The target was a FlgN family protein from Verrucomicrobiota, possibly a single domain of the full protein. Its site was a helical surface where leucines lay among charged and polar side chains.

Target sequence: MHWQLVAECLRQELLEYGTLLRLFEQQQESLFHRDPDTVLRLGGEIEDQAHVLQDCRRRREQTVAALADSVRQPANATIRALLPHIEADARPLLEALINEVNVLLHRVRRASRQTQTLLARTLELHQETLRQLRPDAFTKTYSPTGRVSLAGAVGAPSLRVAG

The binder was a 121-residue nanobody, numbered sequentially along its chain rather than by an antibody scheme.

Starting sequence: QVQLVESGGGLVQAGGSLRLSCAASGRAISLFDMGWFRQAPGKEREFVAVVNYSGSSTDYAHSVKGRFTISRDNAKNTVYLQMNSLKPEDTAVYYCAVILWLGGEMNADYWGQGTQVTVSS

Computed backbone of the complex, before any changes:
């Protein structure tokens, strides 16, 4: 029963990471086509999706800890460390799920970095234009991490604990 | 990211049979439970059948039990619904979906456009 709950958590994470990746891809397309209204809207959707993933990760971590307890393993055991202690029939499913989550995490991290670079470059060009026309209008500062930072949801080391 | 495309619908006489297909793309469905749903005109979408990720376990709505069979072929990334002994009451648009069990509740997502099944008397 506990390993089935872990599998459902991983399935949910897979689908939510897929959604987040699609949002980054759409935002990159909107940046390429110079559609700032869509870029800003997608930035908000990305932030909302990052919160969804943070909640998914928290629930997975709690469910994995419950599985660890049920098989008398340390509460901080990884899913992979728990595989020898569950039904043999379940192990291939859980391994495949862990691998797919790690693949999507890697892709999301790459998409996030690419988007942050594009946003930073766009902001620099806009601020330079404003500086040339109205130097005092140049008061905003954007970090390279801008509105698309996922440090709390995606870049956290705890996502690697799934494997 | 998962895209589902239903096919195989059509017009059939009562008592006849149809086999629906749900082709998935963008992601392998071999990790997910999958389901069929239907929506008759003016009614809410209703559950028809579900199959677990491996194909080893199925469940059905009472109204179709014994007449419909859900199956899957993970190598082809496809889910099927064999519909036998069709009745006019089975007339609906049929949808497939990815199934999650959130809080013990069935949740369906990633709907396709559906395929029309019309059963004439």
């Amino acid at each position: 029963m506990h390993w089935q709950l872990v599998a459902e958590c991983l399935r949910q994470e897979l689908l939510e990471y897929g959604t987040l990746l699609r949002l980054f891809e759409q935002q990159q397309e909107s940046l390429f086509h110079r559609d700032p209204d869509t870029v800003l809207r997608l930035g908000g959707e990305i932030e909302d999706q990052a919160h969804v993933l943070q909640d998914c990760r928290r629930r997975r971590e709690q469910t994995v800890a419950a599985l660890a307890d049920s098989v008398r393993q340390p509460a901080n055991a990884t899913i992979r460390a728990l595989l020898p202690h569950i039904e043999a029939d379940a192990r291939p499913l859980l391994e495949a799920l862990i691998n797919e989550v790690n693949v999507l995490l890697h892709r999301v991290r790459r998409a996030s970095r690419q988007t942050q670079t594009l946003l930073a470059r766009t902001l620099e060009l806009h601020q330079e234009t404003l500086r040339q026309l109205r130097p005092d209008a140049f008061t905003k500062t954007y970090s390279p991490t801008g509105r698309v930072s996922l440090a709390g949801a995606v870049g956290a080391p705890s996502l690697r604990v799934a494997g | 990211q998962v895209q589902l495309v239903e096919s195989g619908g059509g017009l059939v006489q009562a008592g006849g049979s149809l086999r629906l297909s749900c082709a998935a793309s963008g992601r392998a469905i071999s990790l997910f439970d999958m389901g069929w749903f239907r929506q008759a005109p003016g009614k809410e979408r209703e559950f028809v059948a579900v199959v677990n990720y491996s194909g080893s376990s199925t469940d059905y709505a009472h109204s179709v039990k014994g007449r419909f069979t859900i199956s899957r072929d993970n190598a082809k990334n496809t889910v099927y619904l064999q519909m036998n002994s069709l009745k006019p009451e089975d007339t609906a648009v049929y949808y497939c979906a990815v199934i999650l069990w959130l809080g013990g509740e069935m949740n369906a997502d990633y709907w396709g456009q559906g395929t029309q099944v019309t059963v004439s008397s």

All structures and binding effects described here were computed, and none was measured. In the starting model, the binder's CDR1 residues R27, L31 and F32 met target E100, L97, R11, L14 and L15, and Y53 in CDR2 rested on target L93. From CDR3, L100, W101 and Y110 covered target E8, R11, Q12 and L15. Each design made one change to the incumbent, the best binder up to that point.

When it came to Y110R, in CDR3, predicted binding improved. The tyrosine had lain against target L15 and hydrogen-bonded to its backbone. Arginine did the same, while adding a salt bridge to target E16 and a hydrogen bond to T19. Its long stem and charged tip seemed well suited to a leucine flanked by an acid. This design became the incumbent.

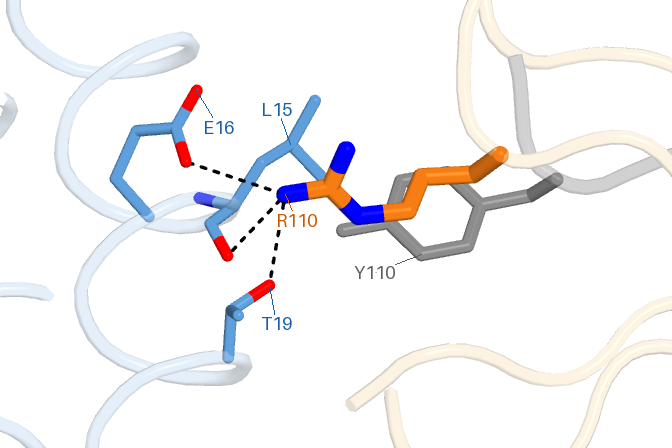
Y110R with target L15, E16 and T19, showing the old side chain in gray, the new one in orange and the target's residues in blue. Dashes in these pictures mark polar contacts in a single prediction; the text follows the consensus of the predictions, so the two can differ.

After N107R, also in CDR3, the binder was predicted to hold the target about as tightly as the incumbent did. The asparagine had made no lasting contact, and arginine only grazed target Q12 and E16, although binder D109 now leaned on target L15. Bringing a positive charge near E16 without forming a salt bridge apparently added little. N107 stayed.

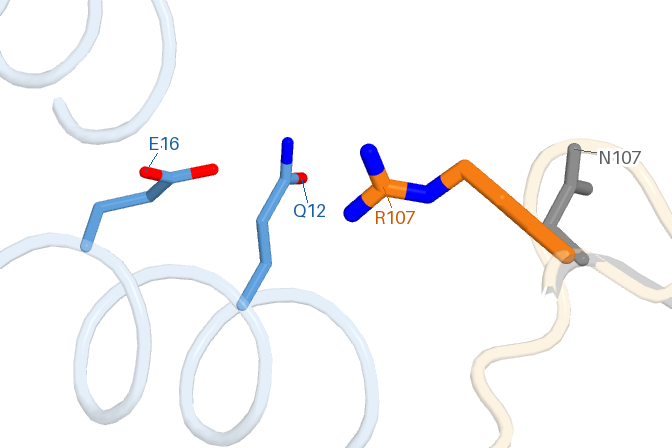
N107R with target Q12 and E16.

The computed verdict on R110M was sharply reduced binding. The variant could not be placed reliably on the target. Methionine is long and flexible like arginine, but it has no charge to offer target E16 and is a poor hydrogen-bonding partner for T19, so length alone was probably not enough. R110 was kept.

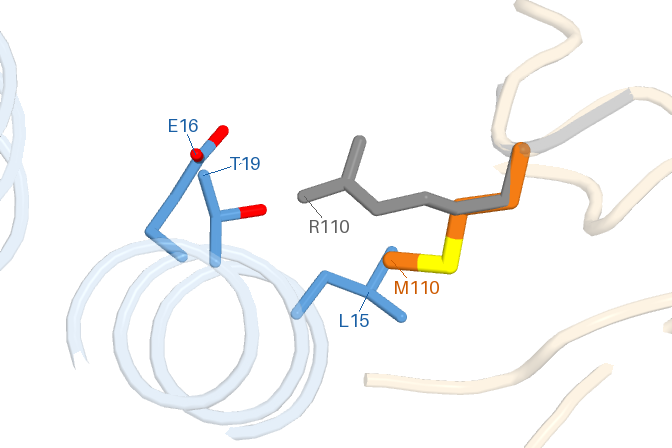
R110M laid onto the earlier design's pose, with target L15, E16 and T19.

With D109A, in CDR3, modelled binding got better. The aspartate had sat close to target E16, placing like charges together. Alanine only brushed target L15, so the gain more likely came from relieving repulsion than from new contact. The design carrying both Y110R and D109A became the incumbent.

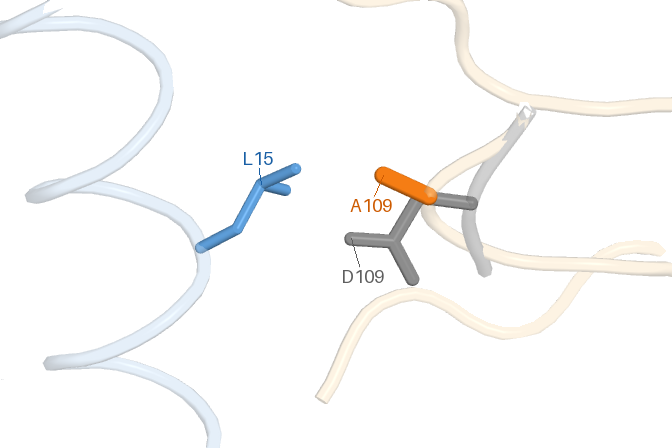
D109A with target L15.

After R110Y, the binder was expected to grip more loosely than the incumbent. The restored tyrosine still lay against target L15 and hydrogen-bonded to both its backbone and T19, but the salt bridge to E16 was gone. Binder L31 also lost touch with target A96. The comparison suggested that charge pairing was arginine's main advantage over tyrosine, and R110 remained.

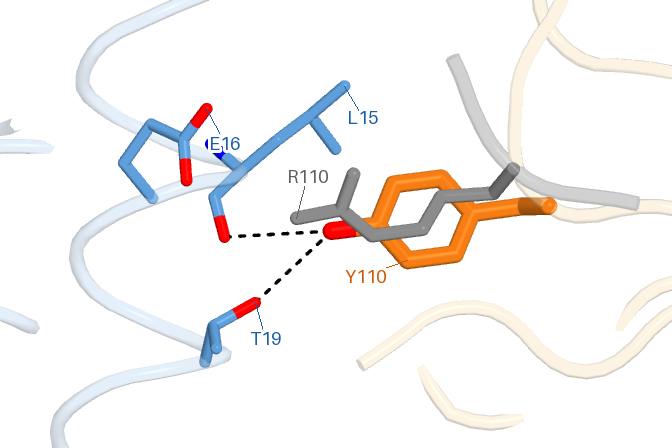
R110Y with target L15, E16 and T19.

For R27E, in CDR1, the prediction was essentially unchanged binding. Arginine had formed a salt bridge with target E100, whereas glutamate made only glancing contact with target L14, G18 and L104. Since even a charge reversal was tolerated, this bridge seemed to contribute little, perhaps because water competes well for exposed charges. The change was not adopted.

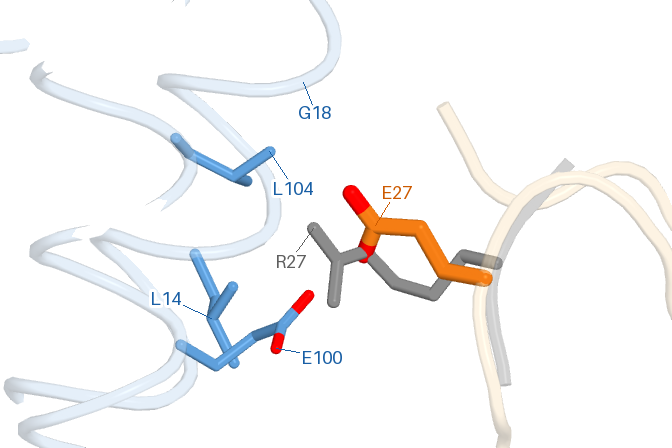
R27E with target L14, G18, E100 and L104.

As for R110T, predicted binding got worse. Threonine kept no persistent contact with the target, where arginine had engaged L15, E16 and T19. Its hydroxyl can form hydrogen bonds, but the side chain was presumably too short to reach these partners. The incumbent stood.

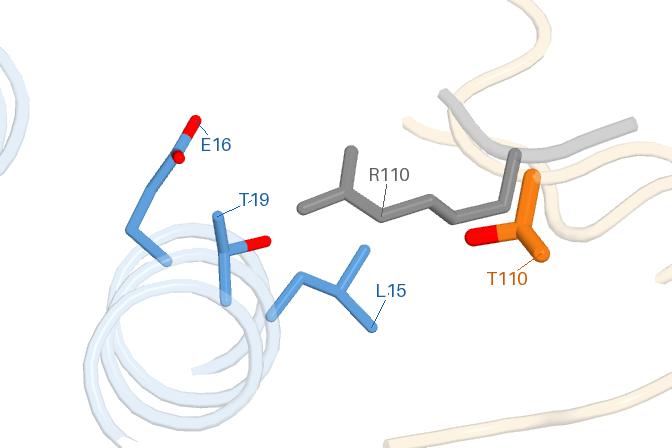
R110T with target L15, E16 and T19.

After F32W, in CDR1, the modelled hold on the target was weaker than the incumbent's. Phenylalanine had nestled against target R11, L14 and L15. The binder now sat differently, with tryptophan against L15 and hydrogen-bonded to target T19, and binder R110 lost its salt bridge to E16. The larger ring probably did not fit the original space, and its new hydrogen bond did not make up for the disruption. F32 was retained.

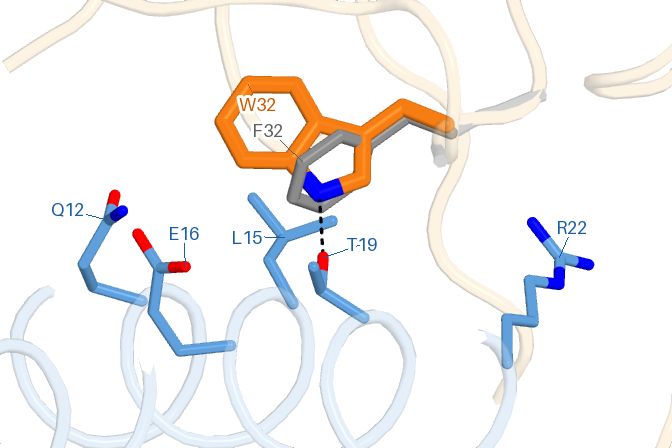
F32W with the old binder laid onto the new pose, showing target Q12, L15, E16, T19 and R22.

The verdict on L100I, in CDR3, was a large drop in predicted binding. Binder L100 had fitted against target R11, Q12 and L15, but with isoleucine no dependable binding arrangement emerged. The two side chains have the same size and similar hydrophobicity, so the likely difficulty was shape, as isoleucine branches closer to the backbone. Leucine stayed.

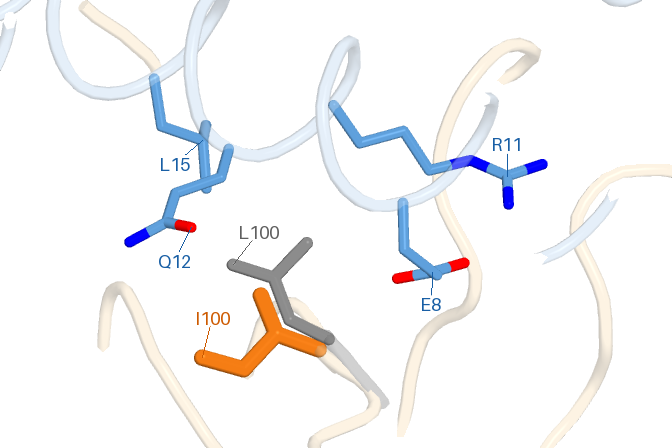
L100I laid onto the earlier design's pose, with target E8, R11, Q12 and L15.

When it came to L100V, computed binding became much worse. The binder moved on the target, leaving valine against target L14 and L15 and away from R11 and Q12. The bridge from binder R110 to target E16 broke as well. Valine shares isoleucine's early branch and is shorter, which again pointed to a need for leucine's shape. The change was dropped.

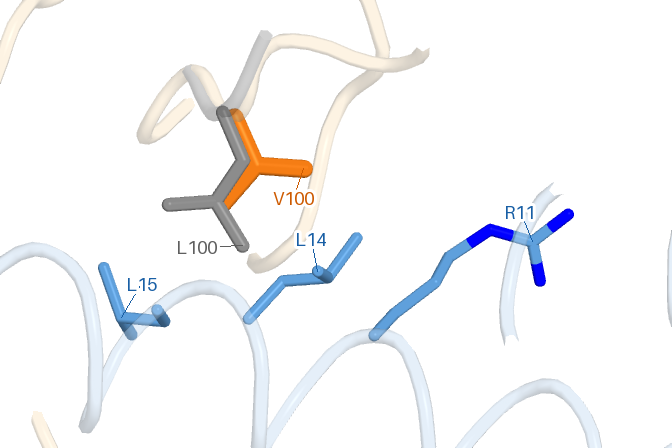
L100V with the old binder laid onto the new pose, showing target R11, L14 and L15.

After R110V, the binder was predicted to hold on far more loosely than the incumbent. It settled in an altered position, with valine just skimming target L15 and none of arginine's polar bonds surviving. A short hydrophobic side chain seemed unable to span the leucine and its polar neighbours. R110 was kept.

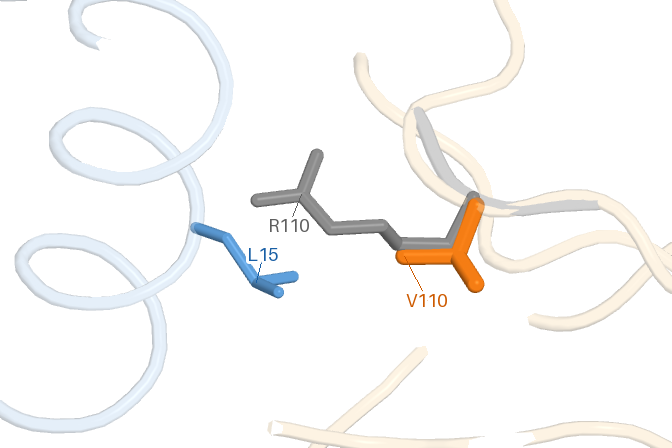
R110V with the old binder laid onto the new pose, showing target L15.

R110G drew a verdict of greatly reduced binding in the model. Glycine made no sustained contact, so this position no longer engaged target L15, E16 or T19. Removing the side chain may also have loosened the loop. The contacts did not explain why threonine, equally out of touch, had fared less badly. The incumbent was unchanged.

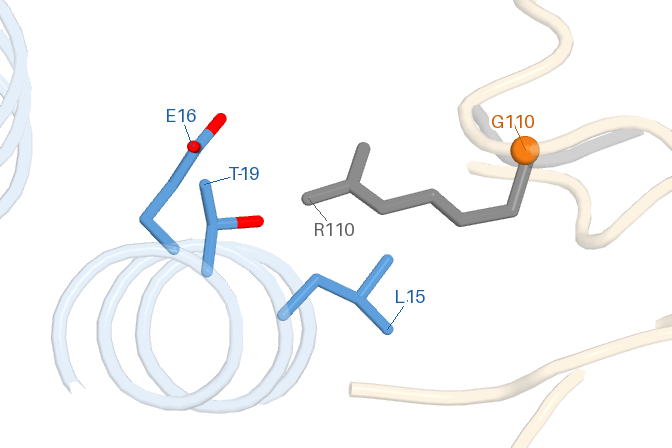
R110G with target L15, E16 and T19.

With L31G, in CDR1, predicted binding fell steeply. Leucine had covered target A96 and L97 while forming a backbone hydrogen bond to R11, and the glycine variant could not be positioned with any certainty. Glycine can still form backbone bonds, so the loss probably reflected missing hydrophobic bulk, a more flexible loop, or both. L31 remained.

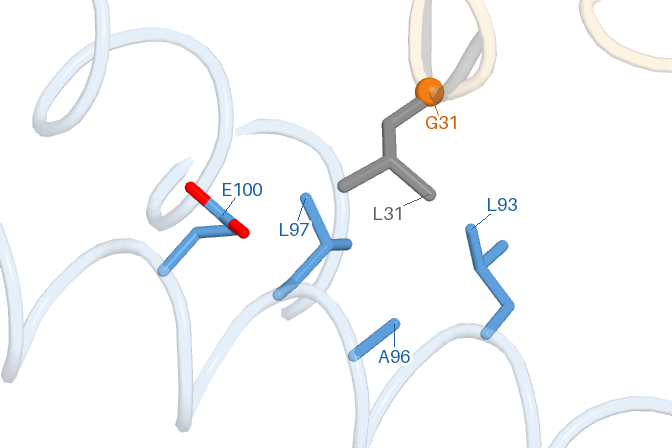
L31G laid onto the earlier design's pose, with target L93, A96, L97 and E100.

After L100E, the expected grip was much looser than the incumbent's, and the model gave no trustworthy placement. Glutamate might have seemed a partner for target R11, but it put a charge where leucine had lain against L15, with acidic target E8 and E16 in the vicinity. Together with the isoleucine and valine results, this suggested that the position needed both hydrophobicity and a particular shape. The change was set aside.

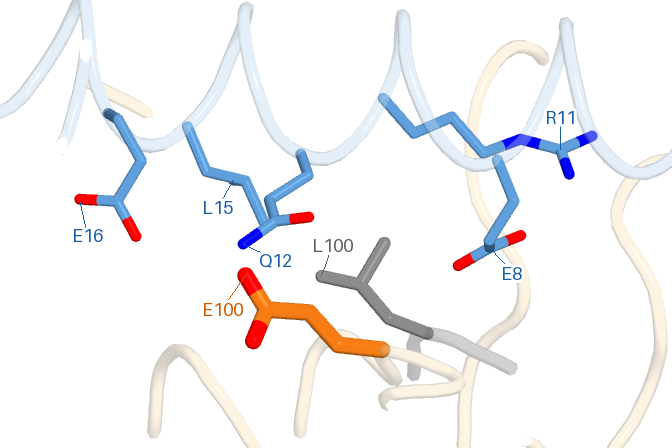
L100E with target E8, R11, Q12, L15 and E16.

The modelled verdict on L102H, in CDR3, was little change in binding. Leucine had only lightly met target Q12 and R59, and histidine kept a faint contact with Q12. The position appeared to lie at the rim of the interface, where a more polar side chain made little difference. L102 stayed.

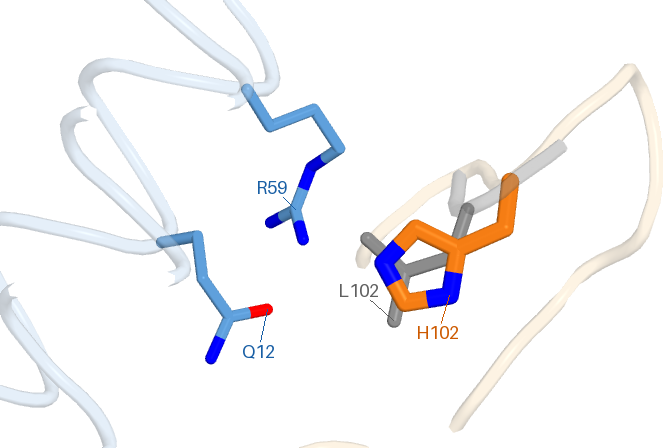
L102H with target Q12 and R59.

As for R110I, predicted binding got far worse, and no convincing arrangement on the target was found. Isoleucine offered hydrophobic surface for target L15 but nothing to replace arginine's side-chain bonds to E16 and T19. Like methionine and valine, it suggested that hydrophobic contact alone could not serve here. Arginine was retained.

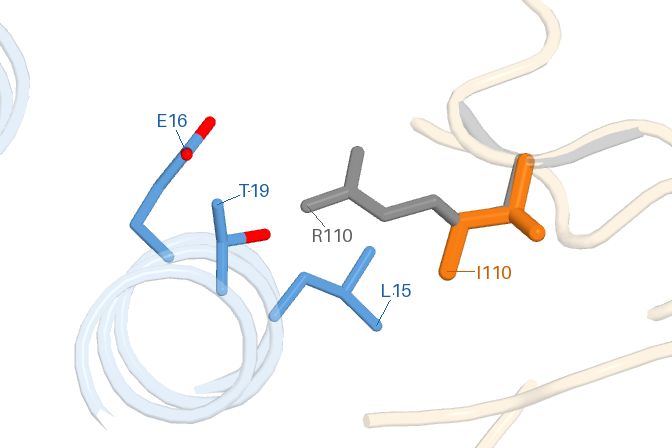
R110I laid onto the earlier design's pose, with target L15, E16 and T19.

After L102I, the binder was computed to hold the target about as firmly as the incumbent did. Leucine's faint contacts with target Q12 and R59 gave way to no regular contact at all. The same swap had been costly at binder position 100, but here there was apparently no close fit to disturb. The change was not carried forward.

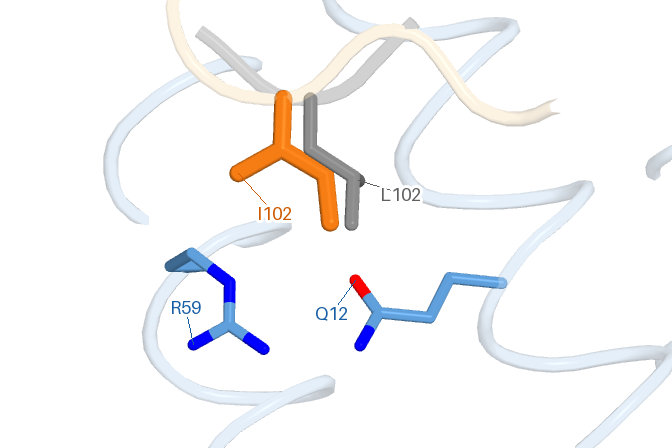
L102I with target Q12 and R59.

The best design overall was the starting nanobody with Y110R and D109A. It was predicted to bind far better than the start, and its interface was modelled with confidence.

Final sequence: QVQLVESGGGLVQAGGSLRLSCAASGRAISLFDMGWFRQAPGKEREFVAVVNYSGSSTDYAHSVKGRFTISRDNAKNTVYLQMNSLKPEDTAVYYCAVILWLGGEMNAARWGQGTQVTVSS

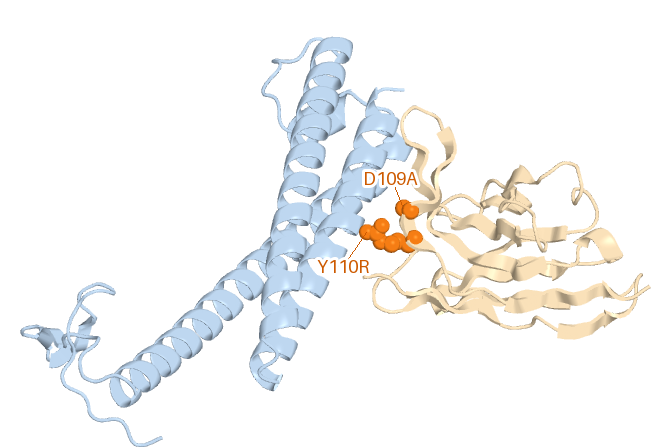
The whole final complex, with the target in pale blue, the binder in pale orange and the side chains that differ from the start as orange spheres.

The predictions favored a binder that fitted closely around target L15 and answered the negative charge of E16 beside it. At binder position 110 they favored arginine, which could lie along L15, hydrogen-bond to its backbone and reach both E16 and T19. Tyrosine and threonine did worse there, and glycine and the aliphatic replacements, methionine included, did far worse. At position 109, a small neutral alanine was preferred to an acid near target E16.

The hydrophobic contacts appeared to rest on binder L100 against target R11, Q12 and L15, binder F32 against R11, L14 and L15, and binder L31 against A96 and L97. The predictions argued against early branching or a negative charge at position 100, a larger ring at 32 and removal of the side chain at 31. Binder Y53 and W101 also met the target, at L93 and E8 respectively, but were never varied. Binder positions 27, 102 and 107 tolerated the changes tried without a predicted gain, and the contrast between R27 and R110 showed that a salt bridge's computed value depended on where it sat.